# Shaping a nanobody against a phage head-tail adapter protein

The target, a phage head-tail adapter protein from Moraxellaceae: MARISRNQLKTPIHIIRAAPPTRSKTGAEIKGKTTAIPAFCELLPVSSRDFIEAKAQGTSIDAKMHLDYEMDIRHTDHIEVLDGSNMLYEVIGLMPVPQDNKKIIIAKAIYR

The starting nanobody: QVQLVESGGGLVQAGGSLRLSCAASGFTISDLAIYWYRQAPGKEREWVAAIWSSGGTKRYADSVKGRFTISRDNAKNTVYLQMNSLKPEDTAVYYCNVKVYENGYPTGNYWGQGTQVTVSA

This is the structural model for those sequences.
Amino acid sequence: MARISRNQLKTPIHIIRAAPPTRSKTGAEIKGKTTAIPAFCELLPVSSRDFIEAKAQGTSIDAKMHLDYEMDIRHTDHIEVLDGSNMLYEVIGLMPVPQDNKKIIIAKAIYR
Amino acid sequence: QVQLVESGGGLVQAGGSLRLSCAASGFTISDLAIYWYRQAPGKEREWVAAIWSSGGTKRYADSVKGRFTISRDNAKNTVYLQMNSLKPEDTAVYYCNVKVYENGYPTGNYWGQGTQVTVSA
């Protein structure tokens, strides 16, 4: 696949990230703050190959996305797609493709 | 009991302005993600705007950028949508939506009942 252009990244998303937990002076865990990182993606059709590969790993796939290679996305992040669906996704696969200036994300819907 | 109540809708001529309010009860909005959606008759719901309390981040759909402004008043536990330069295609029922997260995981997703906005040509 050719190098991804910014014109293809038209779908607004939030990358949802929790800060690491900390401890109070009494030793109690203080949960990390949740933040949103604004970004854009390209939503892609989920292919039969994508579905088969997810099942082979003991999971499922509900969305496939391309992000800019420079985007700092992590396996522990969630992705909220800012469209009418109101959907939130868990990252289940992350493949950097530096030669194409992209990252490929395989995601599973939460709340289904 | 968590509730969201939208208000401020009505009939307005094209080019006019309206300010929508979303009043929250049963929780505090200061550290939450708050969204506006809209749905016109016979169309799919679409996202309009988002505001993240904790980071102050504001996002807008392309169709409303430069015309709409989302804001919040934490003392009143209320979120606002200022809608300027209204067009007939902005006609829809507008919904307030709140998502609650803990440690990056969603723990709640709440909707209001909606407020009607009608923009005449």

The site consisted mostly of strands, bordered by loops. The nanobody's CDR2 lay against target H14 and the stretch from target T34 to A39. CDR3 reached target I16, K31, H78 and L88, while the framework met the target loop from L82 to N86.

Every structure and outcome here was computed, and none was measured. Numbering is sequential along each chain and follows no antibody scheme. Target residues are always labeled as such, and all others belong to the nanobody. The baseline means the best design so far, initially the starting sequence.

## Trial 1: G56D/N103D

The G56D/N103D variant was predicted to be a far worse binder than the baseline. G56 in CDR2 had made no steady contact, while N103 in CDR3 had rested against target K31. Aspartate beside lysine might have formed a salt bridge, but the variant could not be placed reliably, and either mutation could have been responsible.

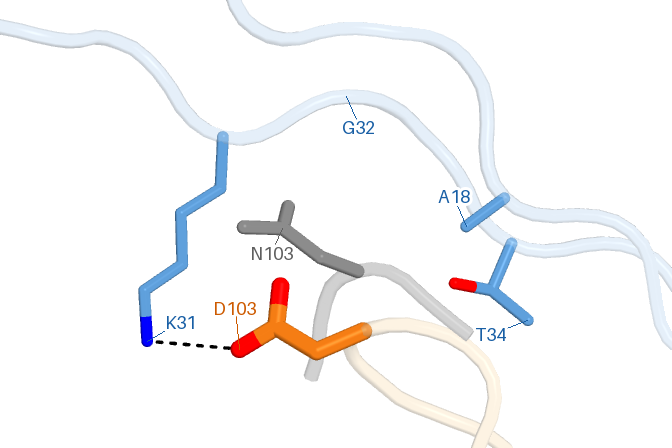
N103D near target K31, G32 and T34, with the old side chain gray, the new one orange and target residues blue. Only one of the repeated predictions is pictured each time, with dashes for its possible hydrogen bonds; the discussion ignores those that don't recur across predictions.

## Trial 2: Y35G/G55D

Relative to the baseline, Y35G/G55D made the nanobody a better predicted binder. Removing Y35 from CDR1 cost a hydrogen bond to target E80, and position 55 in CDR2 still had no steady contact. Elsewhere, the N103 backbone gained a hydrogen bond to target T34, and T57 left target P38. These contacts did not clearly explain the gain. Both mutations entered the baseline.

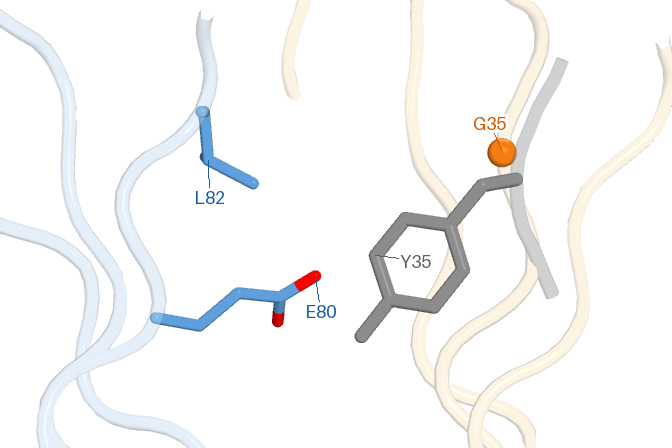
Y35G beside target E80 and L82.

## Trial 3: G104L/Y105R

Carrying G104L/Y105R, the nanobody was expected to bind far more weakly than the baseline. In CDR3, L104 kept glycine's backbone hydrogen bonds to target T34 and H78 and added packing against target I16, R17, A18 and H78. Y105 had leaned on target H78, whereas R105 only grazed target I110.

The nanobody shifted, gaining contacts such as a salt bridge from D31 to target K33 but pulling framework Y37 off target G84 and N86. The added bulk may have displaced the wider interface.

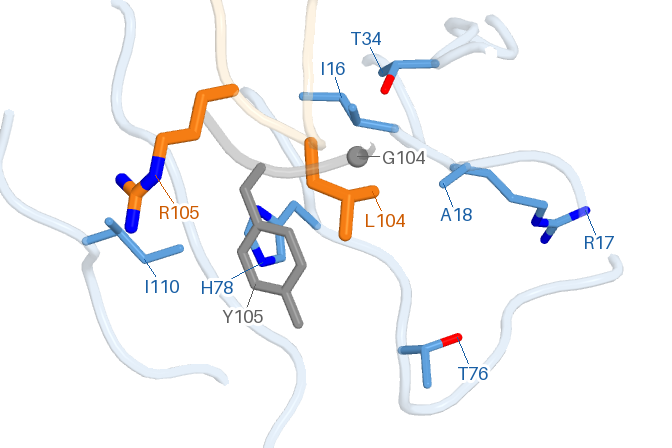
G104L/Y105R among target I16, R17, A18, H78 and I110.

## Trial 4: Y101L/N103P

In prediction, Y101L/N103P came out far behind the baseline. Y101 in CDR3 had covered target I16, T34 and L88, and N103 had touched target K31 while its backbone bonded to target T34. No dependable complex emerged. Leucine lacks the broad ring, and proline restricts the backbone and removes its amide hydrogen, so either could have disturbed the loop.

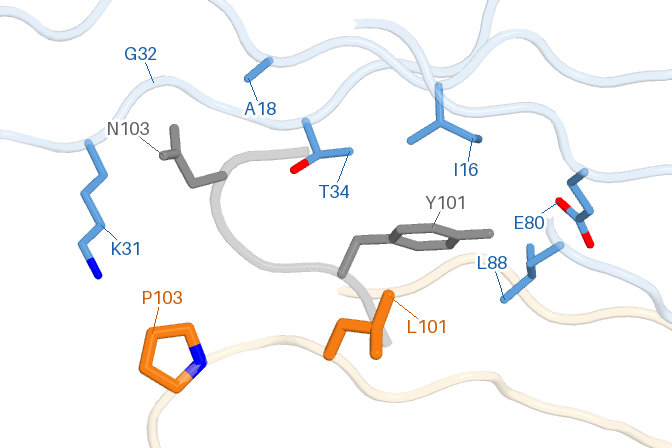
Y101L/N103P overlaid on the earlier pose, near target I16, K31, T34 and L88.

## Trial 5: R59Q/P106G

Relative to the baseline, R59Q/P106G strongly disfavored modelled complex formation. R59 in CDR2 had hydrogen-bonded to the backbone of target I13 and A39 and lain against target H14, P38 and L82. P106 in CDR3 had contacted target L88 and I110. The variant's position was uncertain, plausibly because glutamine lacks arginine's reach or because glycine loosened CDR3.

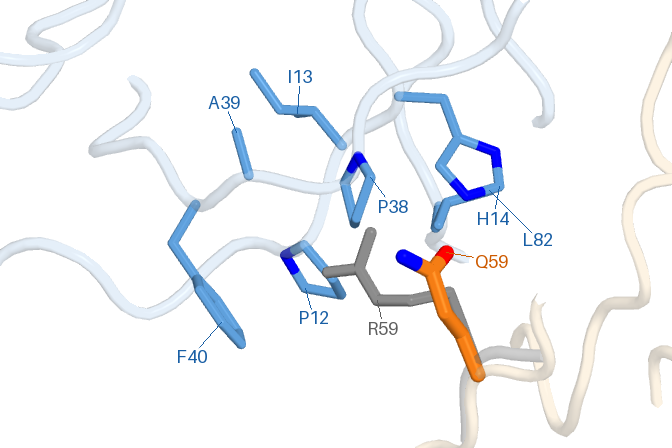
R59Q overlaid on the earlier pose, near target I13, H14, P38 and A39.

## Trial 6: D31T/Y101L

The D31T/Y101L variant was computed to be a far worse binder than the baseline. D31 in CDR1 had touched target T34 and hydrogen-bonded to its backbone, while Y101 spanned target I16, T34 and L88. No convincing arrangement remained. A second loss involving Y101L suggested that the ring mattered, although the mutation was never isolated.

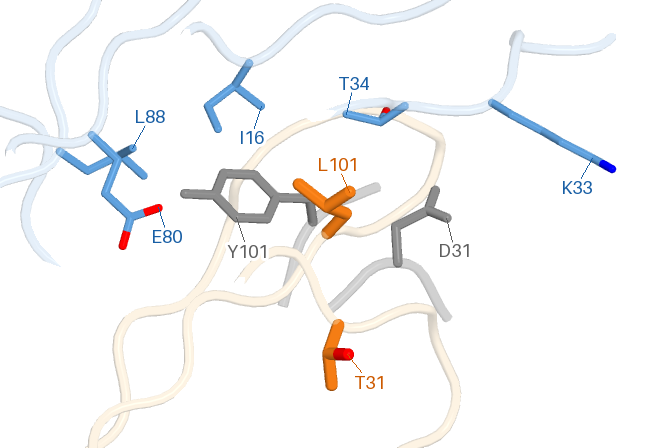
D31T/Y101L near target I16, K33, T34 and L88.

## Trial 7: W52F/N103H

Relative to the baseline, W52F/N103H made the nanobody a better predicted binder. In CDR2, the smaller F52 ring gave up target I16 but stayed against target T34, T35 and A36. H103 retained asparagine's contacts with target K31 and T34 and added a hydrogen bond to the backbone of target G32.

S54 and D55 gained hydrogen bonds to the backbone of target T34 and A36, respectively, and T57 returned to target P38. The smaller ring perhaps let CDR2 settle closer, but the credit could not be divided. Both mutations were carried forward.

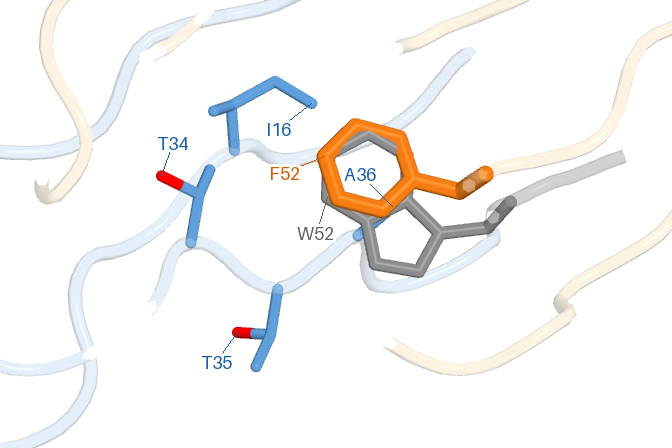
W52F beside target I16, T34, T35 and A36.

## Trial 8: S54D/G108D

Carrying S54D/G108D, the nanobody was expected to bind far more weakly than the baseline. S54 had hydrogen-bonded to the backbone of target T34, while G108 in CDR3 had no lasting contact. The variant found no reliable orientation. Aspartate cannot donate a hydrogen bond as serine's hydroxyl can, which offered one possible explanation.

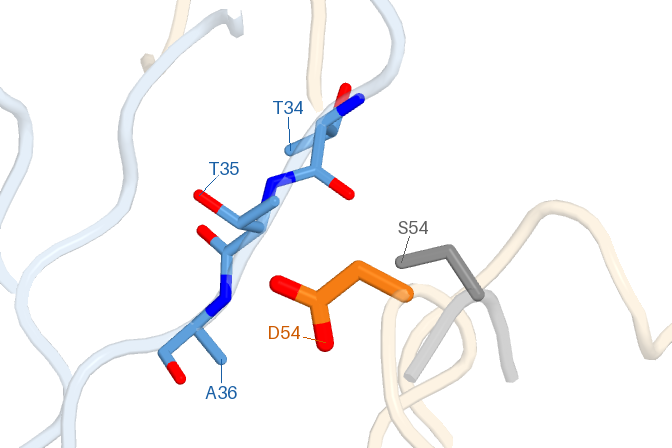
S54D overlaid on the earlier pose, beside target T34, T35 and A36.

## Trial 9: D31Y/Y101N

In prediction, D31Y/Y101N came out far behind the baseline. D31 had hydrogen-bonded to both the backbone and side chain of target T34, and Y101 had covered target I16, T34 and L88. The new interface was unresolved. Small, polar asparagine probably suited that largely nonpolar patch poorly, and tyrosine may have been too bulky at position 31.

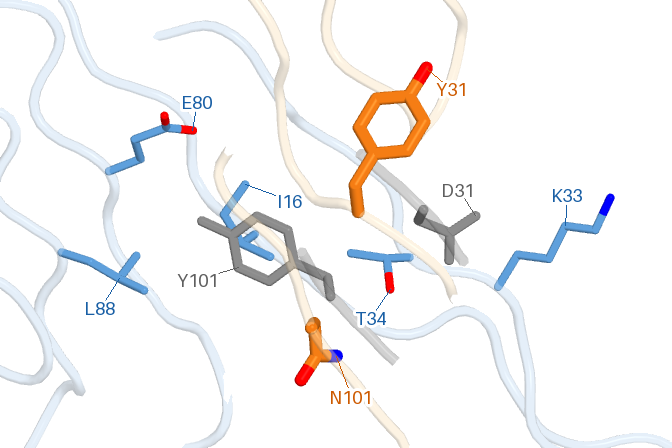
D31Y/Y101N overlaid on the earlier pose, near target I16, K33, T34 and L88.

## Trial 10: N97H/G108A

Relative to the baseline, N97H/G108A strongly disfavored predicted complex formation. In CDR3, N97 had only brushed target N86, and G108 had no steady partner, yet the variant could not be positioned with confidence. The contacts did not explain this, though a change in loop shape was possible.

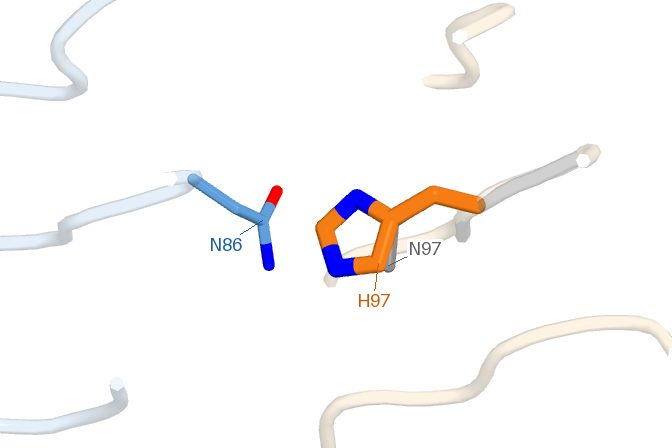
N97H overlaid on the earlier pose, beside target N86.

## Trial 11: I34V/S54D

The I34V/S54D variant was modelled as a far worse binder than the baseline. I34 in CDR1 had made no steady target contact, whereas S54 had bonded to the backbone of target T34. As in trial 8, no trustworthy complex appeared. This strengthened the suspicion against aspartate at 54 without clearing I34V.

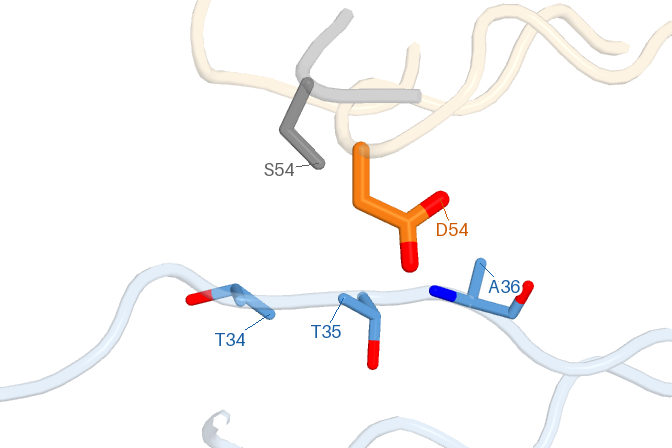
S54D superimposed on the earlier pose, with target T34, T35 and A36.

## Trial 12: D55G/K99F

Relative to the baseline, D55G/K99F made the nanobody a far poorer predicted binder. D55 had hydrogen-bonded to the backbone of target A36. K99 in CDR3 had formed a salt bridge with target E80 and hydrogen bonds with target N86. Neither replacement has a polar side chain, which may explain why the variant had no well-defined placement.

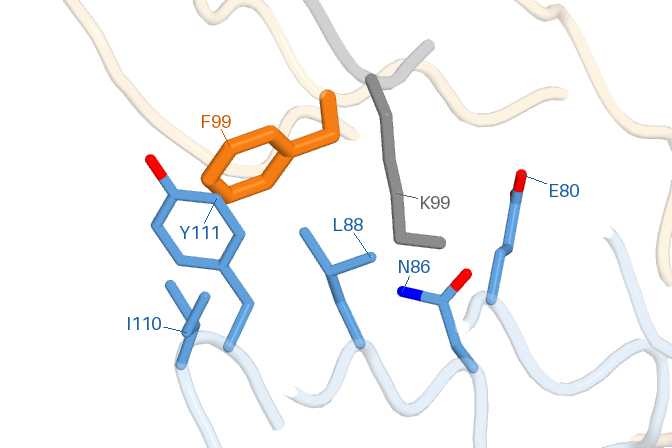
K99F overlaid on the earlier pose, near target E80, N86 and L88.

## Trial 13: S54T/T107D

Carrying S54T/T107D, the nanobody was expected to bind about as well as the baseline. T54 preserved the hydrogen bond to the backbone of target T34 and added packing against target K33 and T34. In CDR3, position 107 went from no steady contact to grazing target R112. Keeping a hydroxyl probably explained why position 54 tolerated threonine, unlike aspartate. Neither mutation was kept.

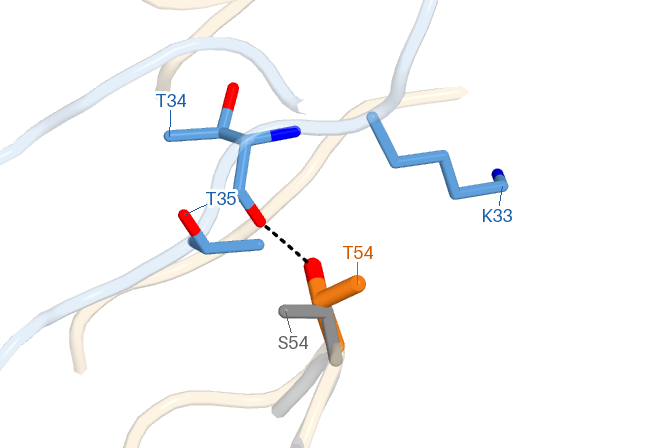
S54T beside target K33, T34 and T35.

## Trial 14: Y105N/N109D

In prediction, Y105N/N109D came out far behind the baseline. In CDR3, Y105 had rested on target H78, while N109 had lightly touched target N86 and R112. The variant's binding geometry was uncertain. Losing the ring at 105, as also happened in trial 3, was a plausible cause, though the new charge could have contributed.

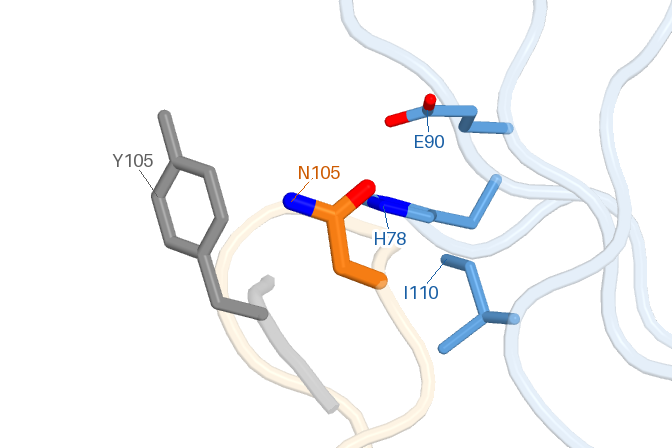
Y105N overlaid on the earlier pose, near target H78, E90 and I110.

## Trial 15: P106A/G108Q

Relative to the baseline, P106A/G108Q strongly disfavored modelled complex formation. P106 had nestled against target H78, L88 and I110, while G108 lacked a steady contact. No reliable fit was found. Proline restrains a backbone and glycine permits unusual turns, so either replacement may have reshaped CDR3, and alanine also offers less packing surface.

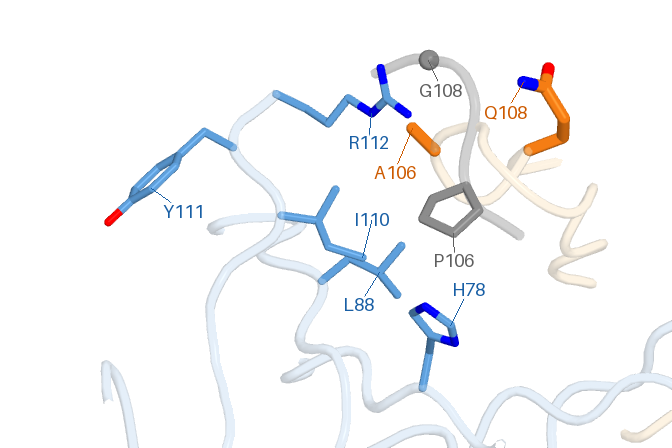
P106A/G108Q near target H78, L88, I110 and R112.

## Trial 16: R59K/N97L

The R59K/N97L variant was predicted to be a far worse binder than the baseline. R59 had bridged the backbone of target I13 and A39, while N97 had just reached target N86. The variant could not be placed securely. Lysine keeps the charge but lacks arginine's flat, branched array of donors, so shape may have mattered, although N97L could also have caused the loss.

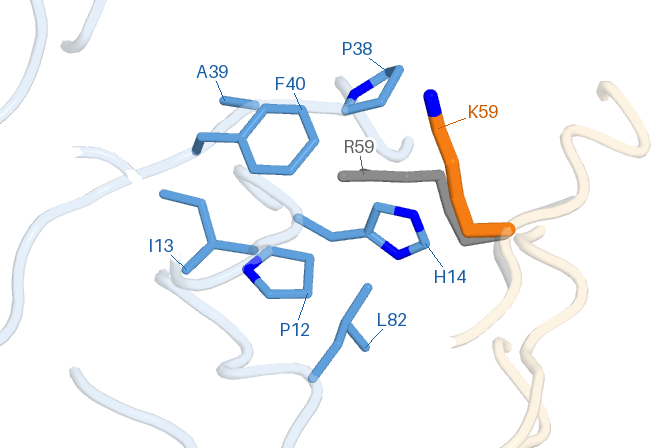
R59K overlaid on the earlier pose, near target I13, H14, P38 and A39.

## Trial 17: H103D/G104S

Relative to the baseline, H103D/G104S made the nanobody a poorer predicted binder. D103 still touched target K31, without forming a salt bridge, but lost the hydrogen bonds to target G32 and T34. S104 kept its backbone bonds, added a hydrogen bond to target H78 and pressed against target I16, R17 and A18. Meanwhile, K99 lost a hydrogen bond to target N86. The new contacts apparently did not repay the losses.

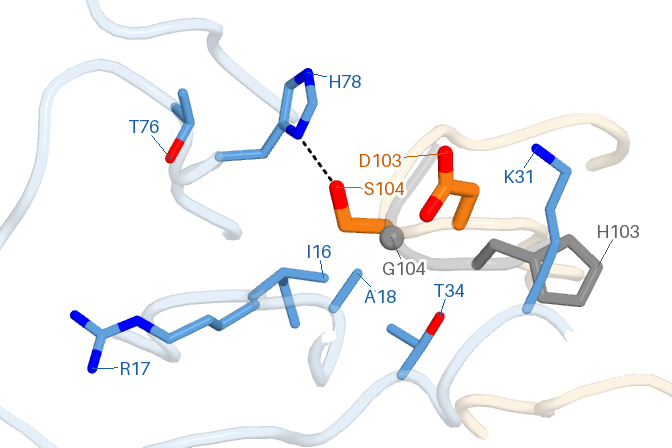
H103D/G104S among target I16, A18, K31, T34 and H78.

## Trial 18: D31F/G108K

Carrying D31F/G108K, the nanobody was expected to bind far more weakly than the baseline. D31's hydrogen bonds and packing with target T34 disappeared, neither new residue made steady contact, and the nanobody adopted a different pose. Phenylalanine may have removed a polar anchor, while lysine at 108 may have altered CDR3.

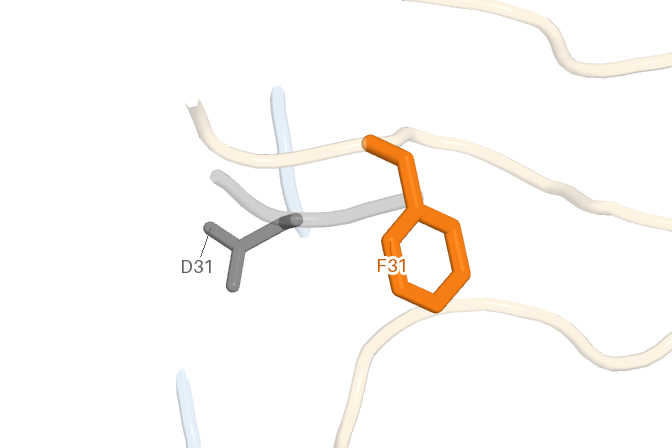
D31F with the earlier nanobody laid onto the new pose, and no target residue close enough to draw.

## The resulting design

The best design came from trial 7 and carried Y35G/W52F/G55D/N103H. It was predicted to bind far better than the start, with a confidently modelled interface.

Its sequence: QVQLVESGGGLVQAGGSLRLSCAASGFTISDLAIGWYRQAPGKEREWVAAIFSSDGTKRYADSVKGRFTISRDNAKNTVYLQMNSLKPEDTAVYYCNVKVYEHGYPTGNYWGQGTQVTVSA

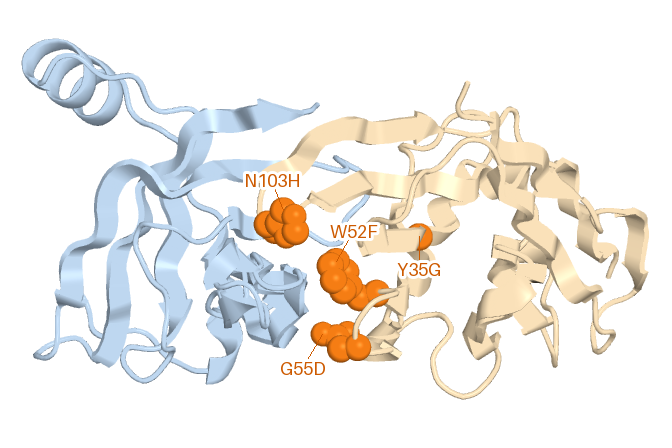
The whole final complex, with the target pale blue, the nanobody pale orange and side chains that differ from the start as orange spheres.

## What this target wants from a binder

The predictions favored hydrogen bonds to the target's exposed backbone, supplied by D31, a small hydroxyl side chain at 54, D55, R59 and H103. They also favored rings for packing: F52 along target T34 to A36, Y101 over target I16 and L88, and Y105 and P106 around target H78. K99 provided a positive partner for target E80, while framework Y37, R45, W47 and W111 held the target loop from L82 to N86.

Because mutations came in pairs, each positional preference remained an inference. The predictions disfavored variants with aromatic residues at 31 or 99, aspartate at 54 or 103, or replacements for R59, Y101, Y105 or P106. They also favored leaving N97, G104 and G108 alone, even though N97 and G108 scarcely met the target. Overall, they favored preserving the backbone hydrogen bonds and the fit of CDR3 over adding bulk to gain contacts.